Side-chain swaps in a minibinder for a bifunctional deaminase-reductase domain protein

The starting design was a 67-residue minibinder that rested its second and third helices, and the loop before the second, against a bifunctional deaminase-reductase domain protein from Thermomonosporaceae.

Target sequence: MRRLLPEPAARIDPFEEYGRVTGPWLRVGMVLSADGSVTDEQGWSDGLGGAADFAVFRTLRALADAIVVGAATVRTGRVGPARLRDDLRPRRAALGKRGPAPIVVVTRRAELDWRLPLFTAAQTPTLVVTARSAAAAVPAHVPVIAVAETGEGLDLAEAVHRLREEHGLAHLLCEGGPHLAAALLRAGLVDELCLNVAPTLIGGRHHTRLLADLDARVELRLSAVYTAEDVLFLRYLTRR

Starting binder sequence: MSKKVEAIINYLKEKFKKDEDYKDSIASIIAFIKEGGEENAKLQKGVLFQYLRDIEVDPSELDKLLN

A model of the two together, with the target as the first chain:
């Protein structure tokens, strides 16, 4: 993997590069086609960027304290318990982080299939963030963070605060979807946007948006650019 | 258990038979598929695609079995 910006380097280690963050952190990690779709023509994102994208994806998961996803990602079978490969396990342990990062499912109504291995067989128990009014629908064996509702969904500032303060989960990776990523941006909770641009065109008929609606334009600052296997890896910081 | 569900389960057992990283996760998914058949297999499609890619196996074969 080659760094193009800020200072060119012929070969970098993604774990070291993406791991140079301090304090609490929230990043959004997503892949898109060169023409801006976050899914391929079959509605899947995990194959869109190929092996190089997937290697960075595993790296981001190995660095995070928790992986945050929306309910739609669970309902469509796009997420299971995070896995930690043997080659990344010692590196994550050197950061003081044991086992795979838990999945955190954000769902307003807690209308999920609780029989899924995501909830029954996770090495690190999956957590659910939901509305106080829906918390009783979450099975007793599933950890829950019940937050207030807002006019546009859940109080995500409360959710992030409690994830960090009550569960010790300081570094958060959001893997989307478009609605959760937009909600986190609207709340001013996102520090970094990690976008991987795949060397493919999908066409407008099959496009899925990167983000749902924002209240206002969010300004970004480019912090780094990498390339591998014709994939462009972009790191943007939000202006705060 | 339908022939389609049996084919899916046998495919997963064959592809992961030597893999120590995923054996427990695959066993849990197979048990879930046995309980709910084709519907439960489809609910795990994305997870299974990620696992197959992680062991460098093309998911298109599983995609055909699911359809």
């Amino acid at each position: 993997m080659r760094r193009l910006l800020p200072e060119p380097a012929a070969r970098i280690d993604p774990f070291e590069e993406y791991g140079r963050v301090t304090g609490p952190w929230l990043r959004v990690g997503m892949v898109l086609s060169a023409d801006g779709s976050v899914t391929d023509e079959q509605g899947w994102s995990d194959g869109l960027g190929g092996a190089a994208d997937f290697a960075v994806f595993r790296t981001l998961r190995a660095l995070a304290d928790a992986i945050v996803v929306g309910a739609a990602t669970v309902r469509t079978g796009r997420v299971g318990p995070a896995r930690l490969r043997d080659d990344l396990r010692p590196r994550r342990a050197a950061l003081g982080k044991r086992g795979p990062a838990p999945i955190v499912v954000v769902t307003r109504r807690a209308e999920l299939d609780w029989r899924l291995p995501l909830f029954t067989a996770a090495q690190t128990p999956t957590l659910v963030v939901t509305a106080r009014s829906a918390a009783a629908a979450v099975p007793a064996h599933v950890p829950v963070i019940a937050v207030a509702e807002t006019g546009e969904g859940l109080d995500l500032a409360e959710a992030v605060h409690r994830l960090r303060e009550e569960h010790g989960l300081a570094h958060l990776l959001c893997e989307g979807g478009p609605h959760l990523a937009a909600a986190l941006l609207r709340a001013g909770l996102v520090d970094e946007l990690c976008l991987n641009v795949a060397p493919t065109l999908i066409g407008g008929r099959h496009h899925t948006r990167l983000l749902a609606d924002l209240d206002a334009r969010v300004e970004l600052r480019l912090s780094a650019v990498y390339t591998a296997e014709d994939v462009l890896f972009l790191r943007y910081l939000t202006r705060r | 258990m339908s022939k389609k569900v049996e084919a899916i389960i046998n495919y997963l057992k064959e592809k992961f038979k030597k893999d120590e990283d995923y054996k427990d996760s695959i066993a849990s998914i197979i048990a879930f598929i046995k309980e709910g058949g084709e519907e439960n297999a489809k609910l795990q499609k994305g997870v299974l695609f990620q696992y197959l890619r992680d062991i460098e196996v093309d998911p298109s074969e599983l995609d055909k079995l699911l359809n």

Binder I29, F32 and Q44 gathered around target P117. From the third helix, binder K45 lay against target W44, V47 against target V79 and G80, and Y51 against target R83, while binder R53 and D54 formed salt bridges with target D46 and R58, respectively. All structures and binding effects described here were inferred by computation, not observed in experiments. Each mutant was made from, and compared with, the best design so far, called the reference.

Mutant 1. The swap F32→R replaced a ring in the binder's second helix that lay against target R115, L116 and P117. It was predicted to weaken binding greatly and was discarded. No reliable bound arrangement emerged. Arginine probably gave up the ring's nonpolar contact while bringing positive charge close to target R115.

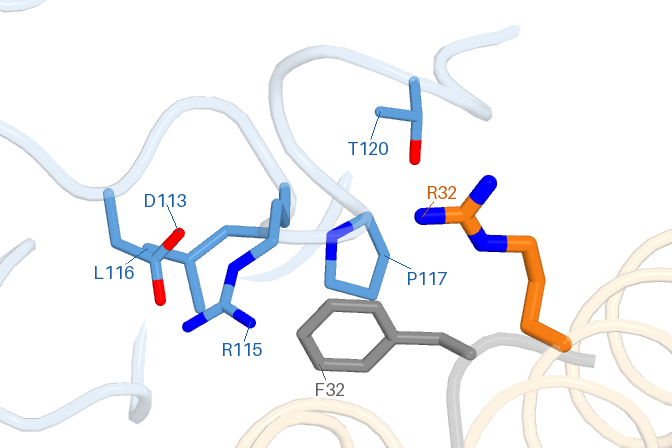
F32→R beside target R115, L116 and P117, with the old side chain in gray, the new one in orange and target residues in blue. Throughout, dashed lines are the polar contacts of just the one model drawn; the discussion ignores those that don't recur across predictions.

Mutant 2. K45→W changed a third-helix residue that rested on target W44. Predicted affinity hardly departed from that of the reference, which was retained. The new ring also contacted target W44, while the salt bridge between binder R53 and target D46 disappeared. Either a long aliphatic stem or an aromatic ring seemed able to cover the target's tryptophan.

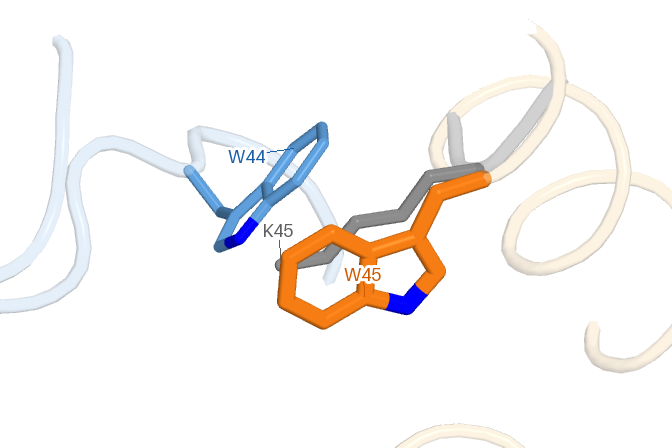
K45→W with target W44.

Mutant 3. Q44→R altered a third-helix glutamine in contact with target P117. The modelled complex bound less tightly than the reference, and the swap was dropped. Its placement was too uncertain to assign contacts, but a positive charge may have been unwelcome beside a largely nonpolar patch bordered by target R115.

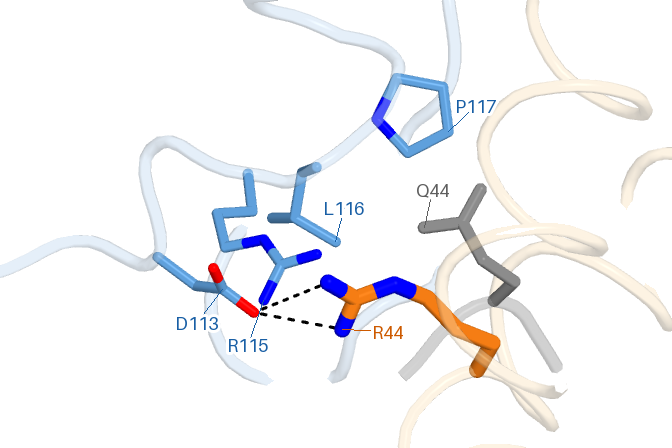
Q44→R near target R115, L116 and P117.

Mutant 4. D21→E lengthened an acidic loop residue that sat near the like charge of target D86. Computed binding came out about equal to that of the reference, so aspartate stayed. Glutamate formed salt bridges with target R83 and R89 and a backbone hydrogen bond to R83, but remained close to D86. That lingering repulsion, or the cost of ordering a flexible side chain, may have offset the gains.

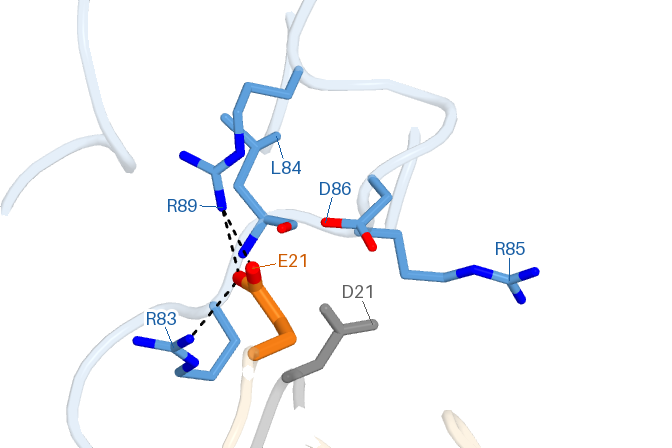
D21→E among target R83, D86 and R89.

Mutant 5. L43→S shortened a third-helix residue that only grazed target R75, G77, D113 and L116. The swap was predicted to leave binding essentially unchanged and was not kept. Serine retained a faint contact with target G77, and binder F49 came to rest on target D46. The leucine had apparently contributed little to the interface.

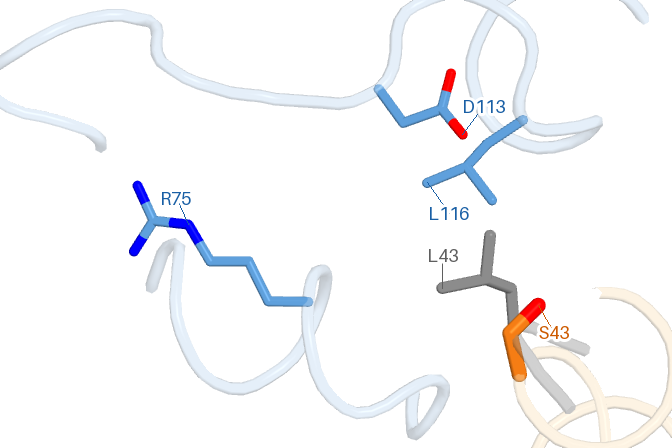
L43→S with target R75, D113 and L116.

Mutant 6. S28→A removed a hydroxyl from the second helix, at a position lightly touching target P117 and A121. Predicted affinity improved, and this mutant became the reference. Alanine made the same light contacts, so these did not explain the gain. It favors helices more than serine does, and a methyl group may have better suited its nonpolar neighbors.

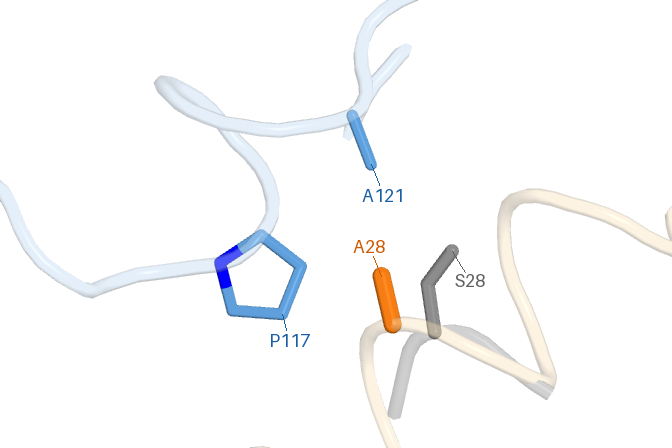
S28→A beside target P117 and A121.

Mutant 7. Q44→F put an aromatic ring in place of the glutamine lying against target P117. The complex was computed to bind about as tightly as the reference, and glutamine was retained. The ring contacted target L116 as well as P117. Binder S25, E35 and L43 gained contacts with target P81, R115 and T76, respectively, but binder F32 lost target R115, K45 lost target W44, and G46 lost its backbone hydrogen bond to target G77. These changes perhaps cancelled out, with the neutral ring tolerated where arginine had not been.

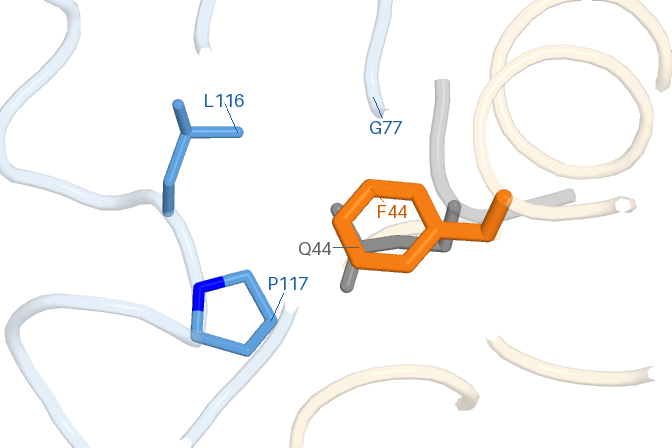
Q44→F with target G77, L116 and P117.

Mutant 8. K45→D reversed the charge of the lysine resting on target W44. Modelled binding came out far weaker than for the reference, and the swap was rejected. The binder could not be placed with any certainty. Since neutral tryptophan had been tolerated, loss of positive charge alone was an unlikely cause; aspartate was probably too short and polar to cover the target's ring.

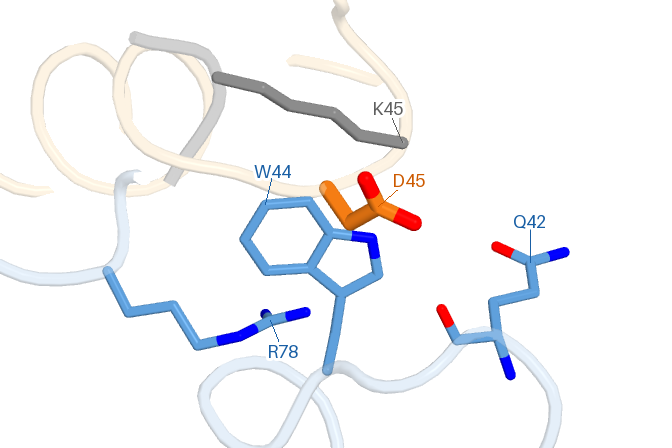
K45→D laid onto the earlier design's pose, with target Q42, W44 and R78.

Mutant 9. E56→D shortened an acidic residue in the loop after the third helix, which had no persistent contact with the target. The swap was predicted to strengthen binding and was carried forward. Aspartate formed a salt bridge with target R85, plausibly because the shorter side chain held its carboxylate more steadily near the arginine.

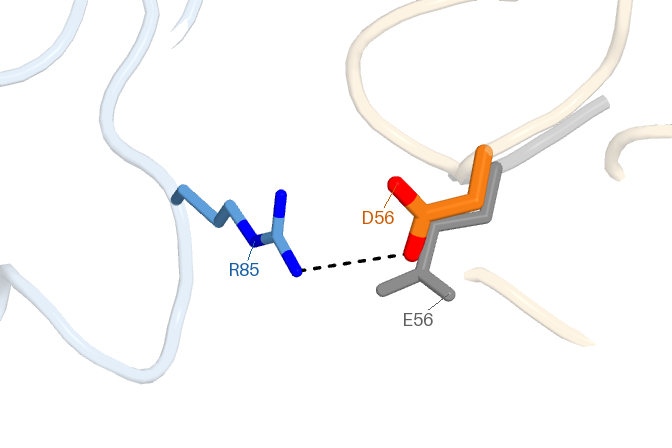
D56, introduced by E56→D, with target R85.

Mutant 10. N40→G and G46→S were made together in the third helix, where N40 had brushed target R115 and G46 had lightly touched target W44 and G77. Predicted affinity rose above that of the reference, and both swaps were kept. G40 made no lasting contact, whereas S46 settled against target W44 and R78. Binder S25 gained contact with target P81 and A28 with target P117, which Q44 ceased to contact. Serine may have filled a small gap, but neither swap was tested alone, so neither could be given the credit.

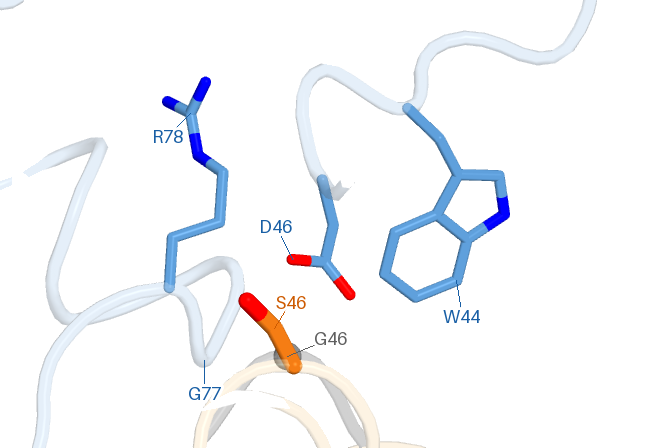
G46→S with target W44, D46, G77 and R78.

Mutant 11. A28→L enlarged the second-helix residue now lying against target P117. The modelled complex bound far less tightly than the reference, so alanine remained. No dependable docking was found. Leucine was probably too bulky for the space where the helix approached the target.

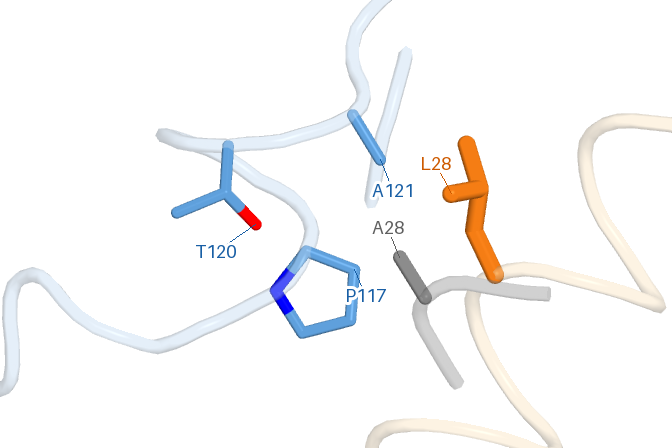
A28→L facing target P117, T120 and A121.

Mutant 12. S25→E replaced a second-helix serine that contacted target P81 and hydrogen-bonded to the backbone of target A121. Computed binding came out far stronger, making this mutant the reference. Glutamate kept the P81 contact and extended to target Q123, lying against it and forming a hydrogen bond. Binder D21 gained a backbone hydrogen bond to target Q123, and binder S46 a hydrogen bond to target D46, although binder R53 lost its salt bridge to that aspartate. The longer side chain probably helped by reaching a new polar partner while still covering the proline.

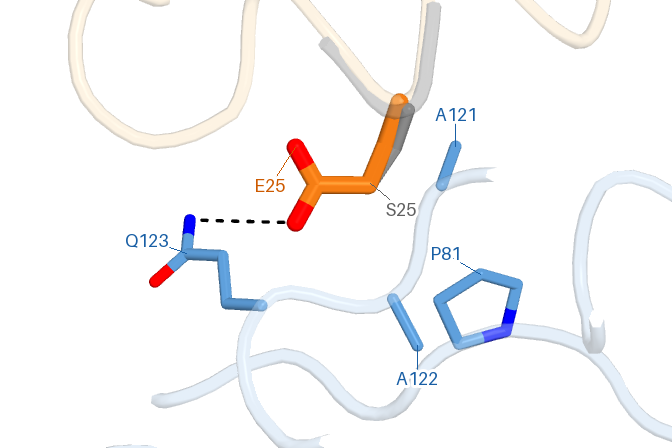
S25→E with target P81, A121 and Q123.

Mutant 13. L43→I changed the branching of a third-helix residue that skimmed target R75, T76, G77 and L116. Predicted binding was about the same, and the reference stood. Isoleucine made only marginal contact with target G77 and L116. Together with the serine result, this suggested a peripheral, permissive position.

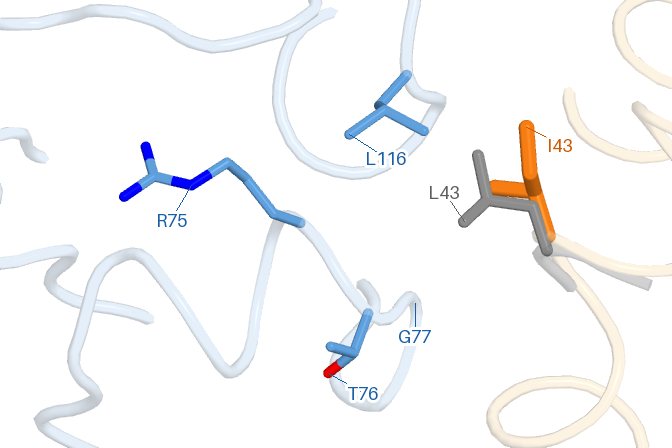
L43→I near target R75, T76, G77 and L116.

Mutant 14. E35→N neutralized a second-helix glutamate that formed a salt bridge with target R115. Predicted affinity showed no real departure from the reference, and the swap was not adopted. Asparagine found no stable partner on the target. The salt bridge had evidently been worth little, perhaps because water competed for both charges.

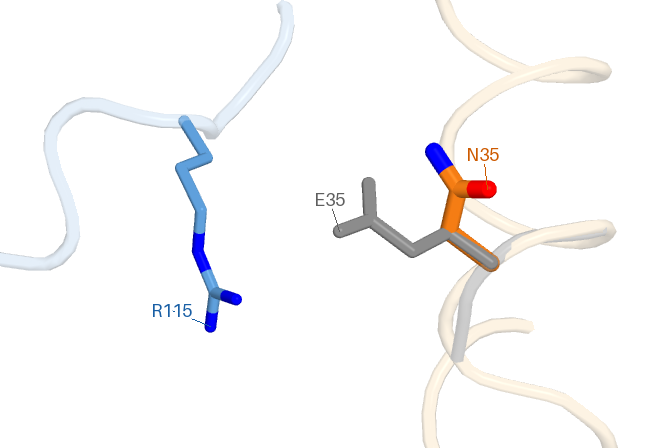
E35→N with target R115.

Mutant 15. A28→T introduced a branched, polar side chain where alanine met target P117. The complex was predicted to bind far less tightly than the reference, and the swap was discarded. Threonine lay against target A121 instead. Binder E25 lost its hold on target Q123, and binder Q50 its hydrogen bond to the backbone of target R78. As with leucine, added bulk probably did not fit, and here it seemed to shift the binder away from other partners.

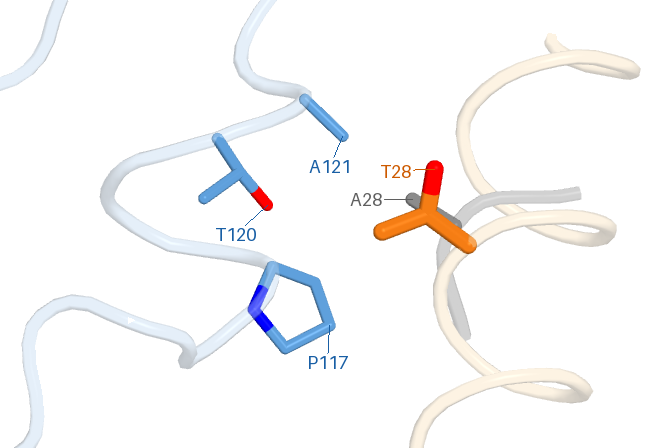
A28→T facing target P117, T120 and A121.

The best design overall was mutant 12, which carried S25→E, S28→A, N40→G, G46→S and E56→D. It was predicted to bind far more strongly than the starting design, and its interface was modelled with confidence.

Final binder sequence: MSKKVEAIINYLKEKFKKDEDYKDEIAAIIAFIKEGGEEGAKLQKSVLFQYLRDIDVDPSELDKLLN

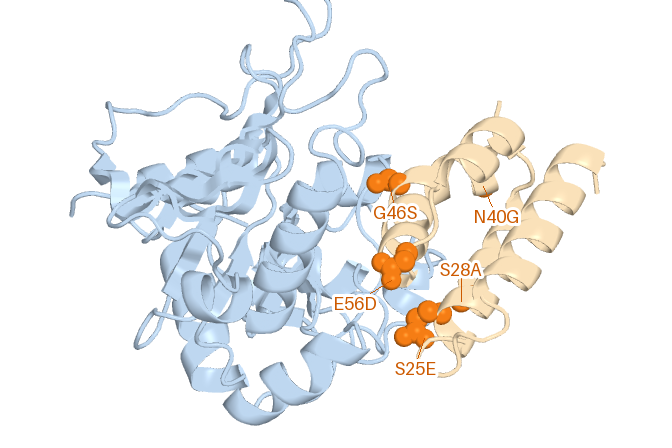
The whole final complex, with the target in pale blue, the binder in pale orange and the side chains that differ from the start as orange spheres.

The predictions favored a close, largely nonpolar fit around target P117, with an aromatic ring at binder position 32, alanine at 28, and a neutral residue such as glutamine or phenylalanine at 44. They also favored glutamate at binder 25 to reach target Q123, a long or aromatic side chain at binder 45 to cover target W44, and aspartate at binder 56 to pair with target R85. Serine at binder 46 was favored in combination with glycine at 40. Binder Y22, I29, V47, Q50, Y51, R53 and D54 also carried the modelled interface, and D19 paired with target R83, but these positions were never varied. Binder positions 21, 35 and 43 tolerated the swaps tried, and extra salt bridges did not always improve predicted binding. On these computations, the choices to avoid were arginine at binder 32 or 44, aspartate at 45, and bulky or branched side chains at 28.